Biochemist: What surface does this minibinder cover on its target, YALI0D15136p from Yarrowia?

The target sequence is: MLTTPYPVGSLGAENIRWMLEFDLAVEDADPSQDKHRHVKLLLEHFPLEEKLWLRRRFDRISKEIQETEGVDPEGSSSNKIVFGNKYWAAVRRYVLDNWCPTTTYVRLYQDLRDVHREDFFNNRDFSRRVQFLFHLCYRNTFDEEDERQVYMRGDPNYKFFNPSVKPWIDQVDEYVAIIE

The 65-residue starting binder is: MDFLEAYQDFKKDILDRYERKMARLEKKAEEEGIDLEILRAIYLAPLEHLLPIIRRYDKELEKRS

The predicted pose of the binder on its target:
């Protein structure tokens, strides 16, 4: 579980990075994927001052979703899933909106498009940087083709990988392991 | 790449990605008899976060002109 506090003193990319790490940590730790619990855990990572006003806003977000979407968090299993995911997404958006200038995402996208193999000592570091920026930009809503295009743009050697022979990601793993 | 050009690429990429993923979810919902709203809540809600950012930035660009 992620134990570091939310970086209330930062603005922009660091806050997005923290939220991605938190999101991944709670997804790995909680098989039930109880998004209400995830929101409560998120609040625990804020200092008291921020926690108090965030709690009020999160409660308001919950009520707005129930009222406008007609989704009862105490209802059927599918209602709980729809509500939970909408609630979690809205909470993440609200938090990041308070700490991220509107240009932050464009600058991250710019960084992703400018990643080139020649800027790194080895294939592993290039691959790690691509994956890190890709997840920051798209927040787990990517597909393999989009990821392949970023790799191929930054390093022409990835153009020779053949996904018909074996999964693309397995070929990346083999490639980054070979050279040191 | 200059910032305004990067923004137009970012905007196009997000909108194109959203359309592709929505189309795939619509097909999946139809084929499997699943409520599209459930699929959207699970798979698209994070991407939908980025759409308001585009709207806010477009408004900021309008103010600068």
């Amino acid at each position: 579980m992620l134990t570091t506090p939310y970086p209330v003193g930062s603005l922009g990319a660091e806050n997005i990075r923290w939220m991605l790490e938190f999101d991944l940590a709670v997804e790995d730790a909680d098989p039930s994927q109880d998004k209400h619990r995830h929101v409560k855990l998120l609040l625990e990572h804020f200092p008291l001052e921020e926690k108090l006003w965030l709690r009020r806003r999160f409660d308001r977000i919950s009520k707005e979703i129930q009222e406008t979407e007609g989704v009862d968090p105490e209802g059927s299993s599918s209602n709980k899933i729809v509500f939970g995911n909408k609630y979690w997404a809205a909470v993440r958006r609200y938090v990041l909106d308070n700490w991220c200038p509107t240009t932050t995402y464009v600058r991250l996208y710019q960084d992703l498009r400018d990643v080139h193999r020649e800027d790194f000592f080895n294939n592993r570091d290039f691959s790690r940087r691509v994956q890190f920026l890709f997840h920051l930009c798209y927040r787990n809503t990517f597909d393999e083709e989009d990821e392949r295009q970023v790799y191929m743009r930054g390093d022409p050697n990835y153009k020779f990988f053949n996904p018909s022979v074996k999964p693309w990601i397995d070929q990346v793993d083999e490639y980054v392991a070979i050279i040191e | 790449m200059d910032f305004l050009e990067a923004y137009q690429d970012f905007k196009k990429d997000i909108l194109d990605r959203y359309e592709r993923k929505m189309a795939r979810l619509e097909k999946k919902a139809e084929e499997e008899g699943i409520d599209l709203e459930i699929l959207r809540a699970i798979y698209l809600a994070p991407l939908e976060h980025l759409l308001p950012i585009i709207r806010r930035y477009d408004k900021e660009l309008e103010k600068r002109s």

Structural biologist: The site spans several helices and a loop. The structures and outcomes we discuss are all computed, so they are plausible predictions that no measurement has verified.

Biochemist: Round one is D9E, in the binder's first helix. Is it predicted to bind better?

Structural biologist: No, it is predicted to be comparable. Neither version settles convincingly on the target, so no contacts can be assigned. The start remains the current lead.

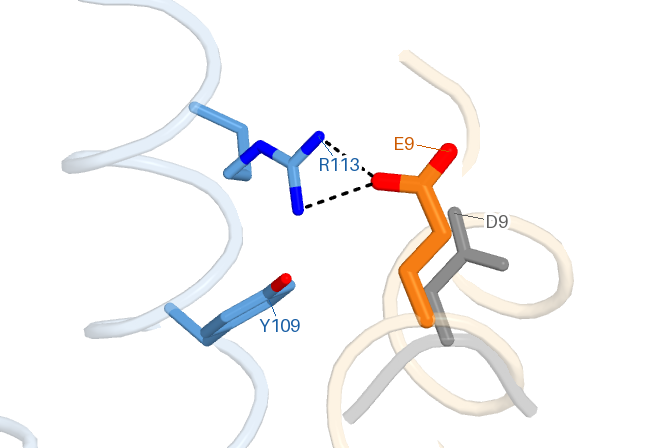
D9E with target Tyr109 and Arg113, showing the old side chain in gray, the new in orange and target residues in blue. Each close-up shows one of several predicted models, with close polar atoms joined by dashes; the text counts only contacts that most of the models share.

Biochemist: Does A41T, in the second helix, improve on that unsettled design?

Structural biologist: Yes, predicted binding improves, and it becomes the current lead. Thr41 hydrogen-bonds to target Asn85 and rests against Asn85 and Lys86. Its hydroxyl probably supplies an anchor that alanine cannot.

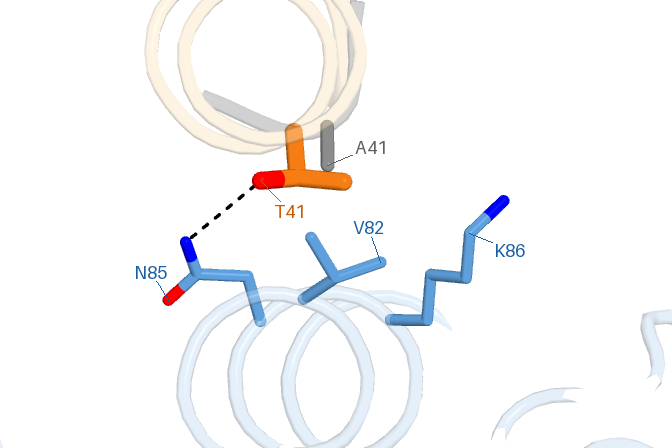
A41T with target Val82, Asn85 and Lys86.

Biochemist: T41N replaces that partner of target Asn85 and Lys86. Should I worry?

Structural biologist: Yes, binding is predicted to worsen, and the binder has no reliable placement. Asparagine can also hydrogen-bond, so threonine's compact, branched shape likely matters too. Thr41 stays.

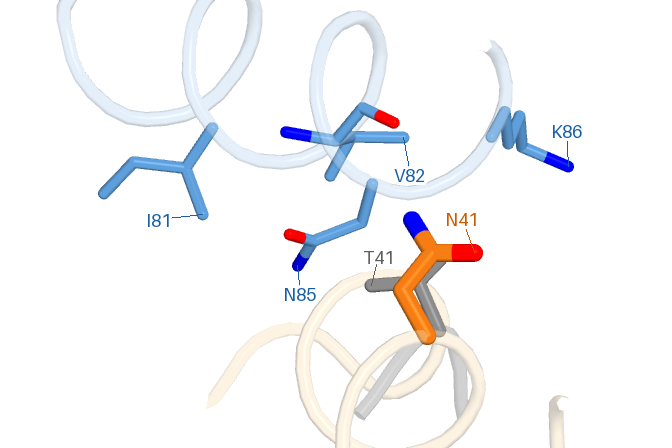
T41N laid onto the earlier pose, with target Ile81, Val82, Asn85 and Lys86.

Biochemist: What's the verdict on F3Y, R20E, T41D and I42M together? Phe3 lies against target Thr103, Val106 and Arg107, Arg20 pairs with target Asp146, and Ile42 grazes Thr41's partner, Asn85.

Structural biologist: Unfavorable, with far weaker predicted binding and no dependable pose, so the set is dropped. Reversing Arg20's charge and losing Thr41 are plausible causes, but the effects cannot be separated.

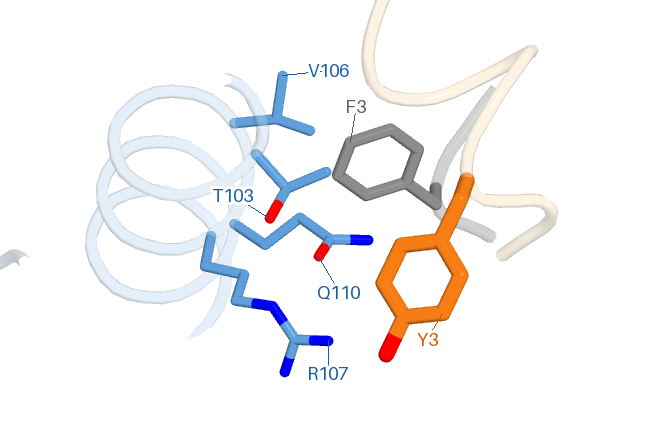
F3Y with target Thr103, Val106, Arg107 and Gln110.

Biochemist: P52D replaces a second-helix proline that just brushes target Arg93. Is this the better binder?

Structural biologist: Yes, predicted far better, and it becomes the current lead. Asp52 leans on Arg93, though near the like charge of target Asp97. Binder His49 gains a hydrogen bond to Asp97 and Ile53 meets target Thr102, while Asp13 loses its packing against target Tyr138. Removing proline may let the helix seat more evenly.

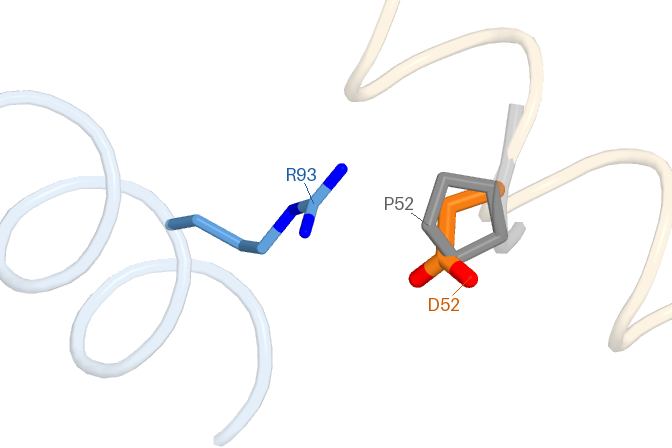
P52D with target Arg93.

Biochemist: Ala45, on the same helix, hardly reaches target Ala89. Does A45I improve binding?

Structural biologist: No, predicted binding declines, so alanine stays. Ile45 does contact target Lys86 and Ala89, but its bulk may hinder the helix's close approach.

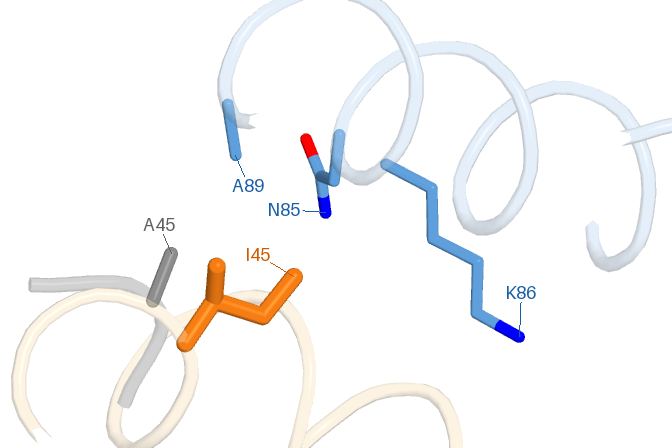
A45I with target Asn85, Lys86 and Ala89.

Biochemist: Phe10, in the first helix, nestles against target Tyr105, Val106 and Tyr109. Should F10V concern me?

Structural biologist: Yes, binding is predicted to be far worse. Val10 keeps only Tyr109, and contacts shift around binder Phe3, Arg17 and His49. Valine seems too small to cover this hydrophobic patch.

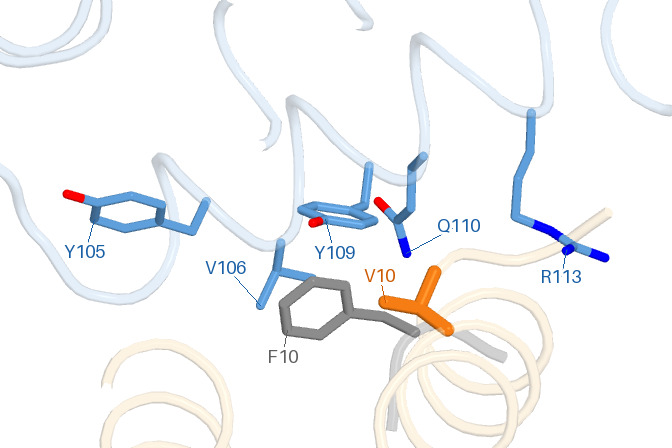
F10V with target Tyr105, Val106 and Tyr109.

Biochemist: With Phe10 still on that patch, what's the verdict on F10R?

Structural biologist: Unfavorable, with far weaker predicted binding and no trustworthy placement. Arginine offers length, but the patch probably prefers a broad, uncharged ring. The current lead stands.

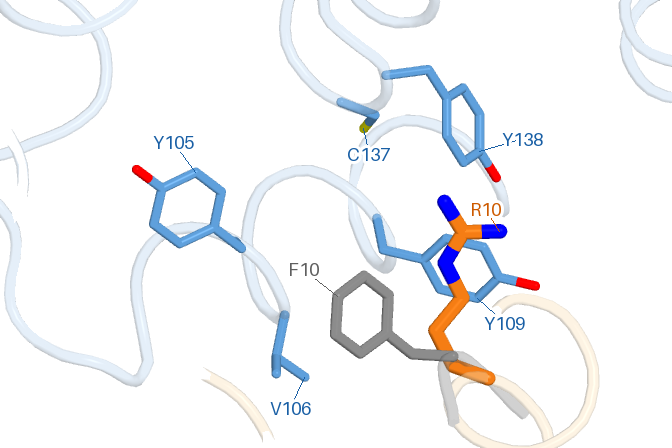
F10R laid onto the earlier pose, with target Tyr105, Val106, Tyr109 and Tyr138.

Biochemist: Arg20, also in the first helix, forms a salt bridge with target Asp146. Is R20N predicted to be better?

Structural biologist: No, predicted worse, so arginine stays. Asn20 makes no lasting contact, presumably because it lacks both reach and positive charge.

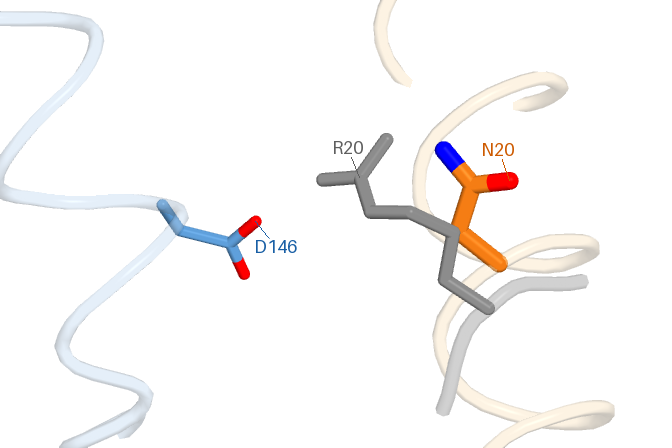
R20N with target Asp146.

Biochemist: Leu50, in the second helix, touches target Tyr105. Does L50F improve on the current lead?

Structural biologist: No, modelled binding declines, and leucine is kept. Phe50 retains Tyr105 and adds target Arg139, but binder Ile53 loses target Thr102. The larger ring may disturb neighboring packing.

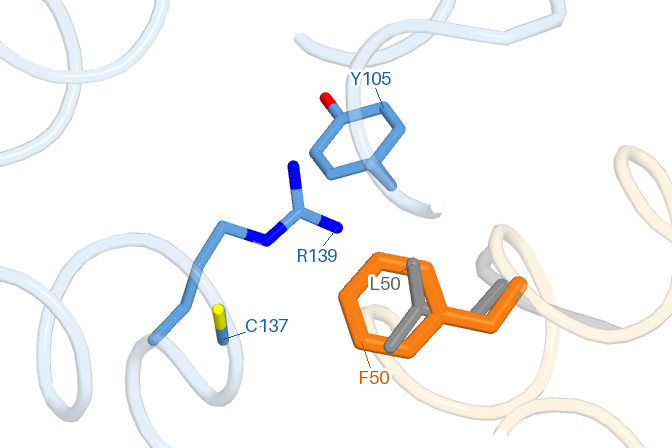
L50F with target Tyr105, Cys137 and Arg139.

Biochemist: Pro46, a turn away, sits against target Arg139 and Thr141, with a backbone hydrogen bond to Arg139. Is P46V cause for worry?

Structural biologist: Yes, predicted binding is far worse, with no settled pose, so proline stays. Branched valine may fit poorly beside this target loop.

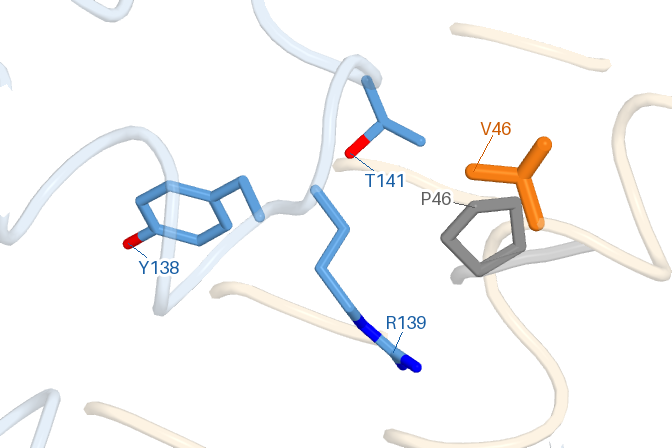
P46V laid onto the earlier pose, with target Tyr138, Arg139 and Thr141.

Biochemist: What's the verdict on I42K, where the second-helix isoleucine only skims target Asn85?

Structural biologist: Favorable: predicted binding improves, making this the current lead. Lys42 also only skims Asn85, while binder Ile38 gains a backbone hydrogen bond to it. Lysine's own contacts here don't explain the gain.

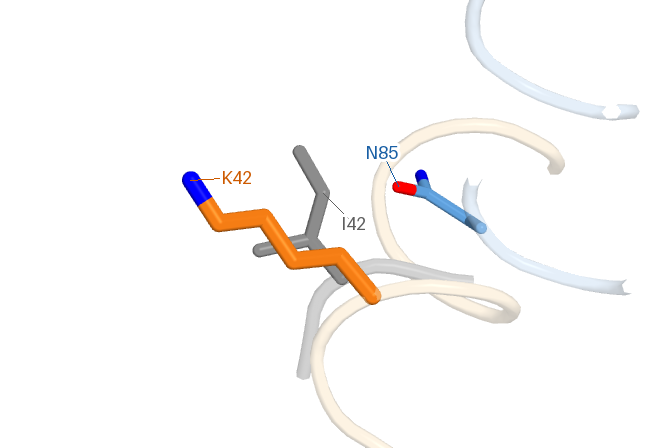
I42K with target Asn85.

Biochemist: Asp35, in the binder's loop, lightly touches target Ser78. Is D35E the better binder?

Structural biologist: No, predicted comparable. The longer Glu35 hydrogen-bonds to Ser78 without evident benefit, so Asp35 stays.

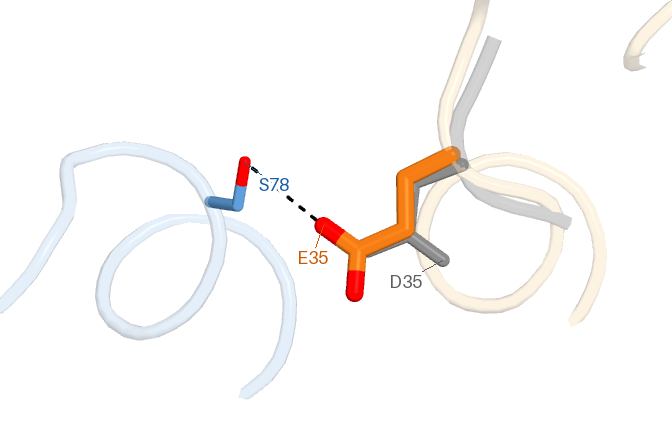
D35E with target Ser78.

Biochemist: Do F10W, E30K, R40K and Y57Q together improve binding? In the first helix, Phe10 covers its patch and Glu30 has no steady partner. In the second, Arg40 lies near target Lys86 and Tyr57 rests on target Thr103.

Structural biologist: Yes, predicted binding improves, and all four enter the current lead. Trp10 covers target Tyr105, Val106 and Tyr109, Gln57 hydrogen-bonds to target Thr102, and neither new lysine holds a contact. Binder Tyr7 gains packing against Thr102, and Arg24 a salt bridge to target Asp146, while binder Met1, Asp9 and Ile38 lose interactions. A larger ring or less repulsion near Lys86 could help, but no mutation can be credited alone.

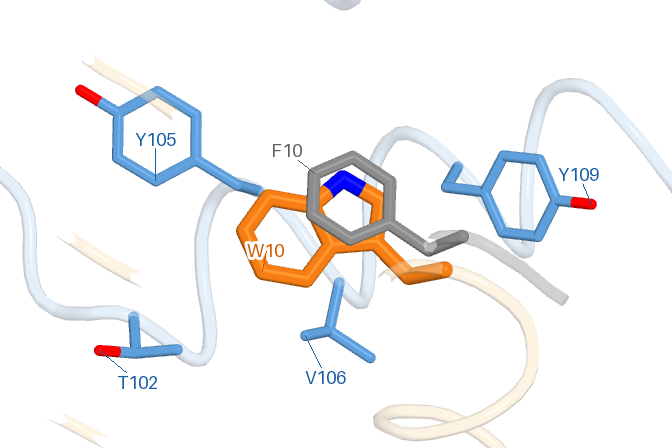
F10W with target Thr102, Tyr105, Val106 and Tyr109.

Biochemist: Glu37, in the second helix, touches target Val82 and forms a salt bridge with Lys86. Should I worry about E37R?

Structural biologist: No, predicted binding is about the same. Arg37 keeps Val82 and hydrogen-bonds to target Asn79. That perhaps offsets losing both the bridge and a hydrogen bond that binder Asp35 makes to target Ser78 in the current lead. Glu37 stays.

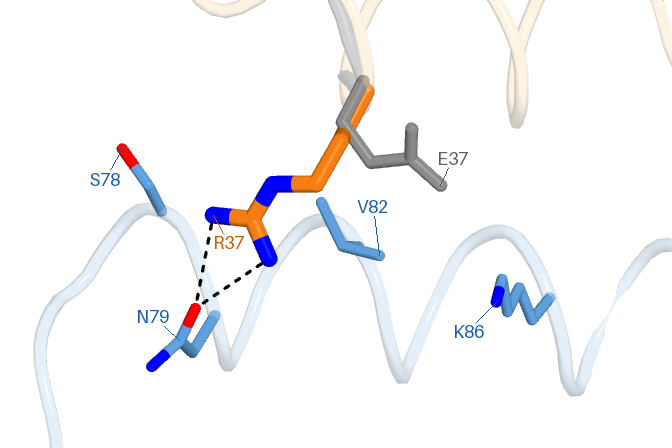
E37R with target Ser78, Asn79, Val82 and Lys86.

Biochemist: Pro46 still meets target Arg139 through packing and a backbone hydrogen bond. What's the verdict on P46S?

Structural biologist: Neutral, with predicted binding essentially unchanged, so proline remains. Ser46 keeps the packing and trades the backbone bond for a hydrogen bond to target Asn140. A small polar residue apparently fits where valine, in an earlier lead, does not.

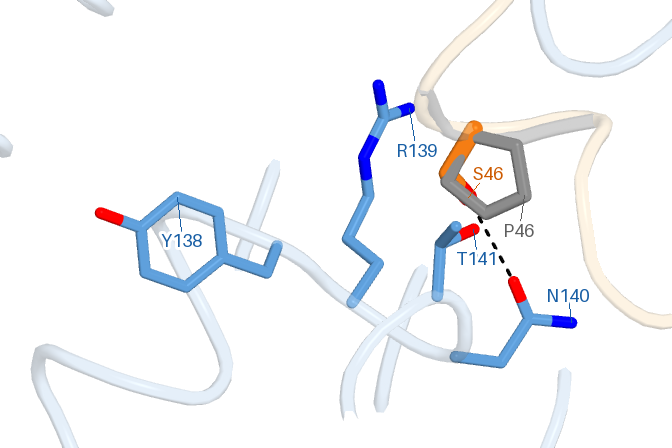
P46S with target Tyr138, Arg139, Asn140 and Thr141.

Biochemist: Tyr43, in the second helix, grazes target Asn140. Is Y43Q predicted to be better?

Structural biologist: No, predicted comparable, and it is not kept. Gln43 brushes target Thr141, and binder Glu37 loses its bridge to target Lys86. Position 43 seems peripheral.

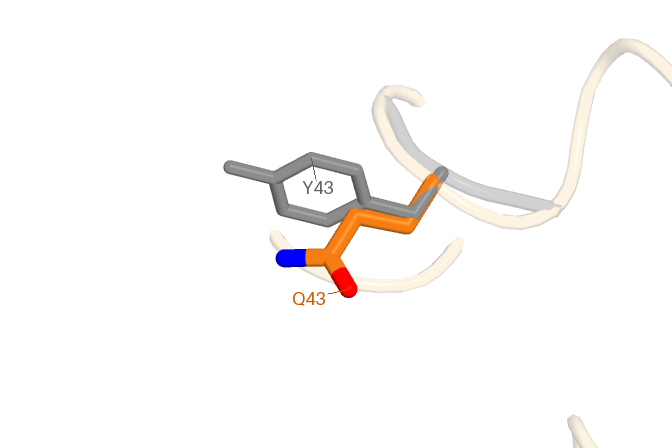
Y43Q, with no target residue close enough to be drawn.

Biochemist: Which design is best overall?

Structural biologist: The one carrying F10W, E30K, R40K, A41T, I42K, P52D and Y57Q. It is predicted to bind far better than the start, with a confidently modelled interface.

Its sequence is: MDFLEAYQDWKKDILDRYERKMARLEKKAKEEGIDLEILKTKYLAPLEHLLDIIRRQDKELEKRS

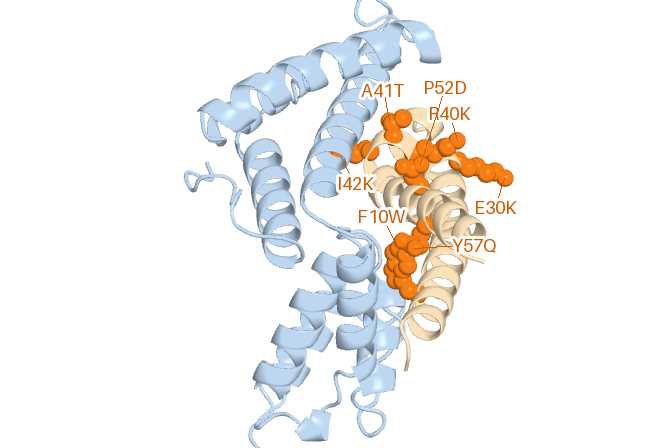
The final complex, with the target pale blue, the binder pale orange and side chains that differ from the start as orange spheres.

Biochemist: So what does this target want from a binder?

Structural biologist: On the first helix, the predictions favor a large aromatic at position 10 against target Tyr105, Val106 and Tyr109. They also favor long, positive side chains facing target Asp146, notably Arg20, which Arg17 and Arg24 accompany.

On the second helix, they favor threonine at 41 for target Asn85, and lysine at 42, which pairs with target Glu27 in the final design. They prefer small alanine at 45, proline or serine at 46, leucine at 50, and aspartate over proline at 52. Binder positions 35, 37 and 43 tolerate the mutations tried.

They argue against a small or charged residue at 10, asparagine at 20 or 41, valine at 46, and extra bulk at 45 or 50, where added contacts come with weaker predicted binding.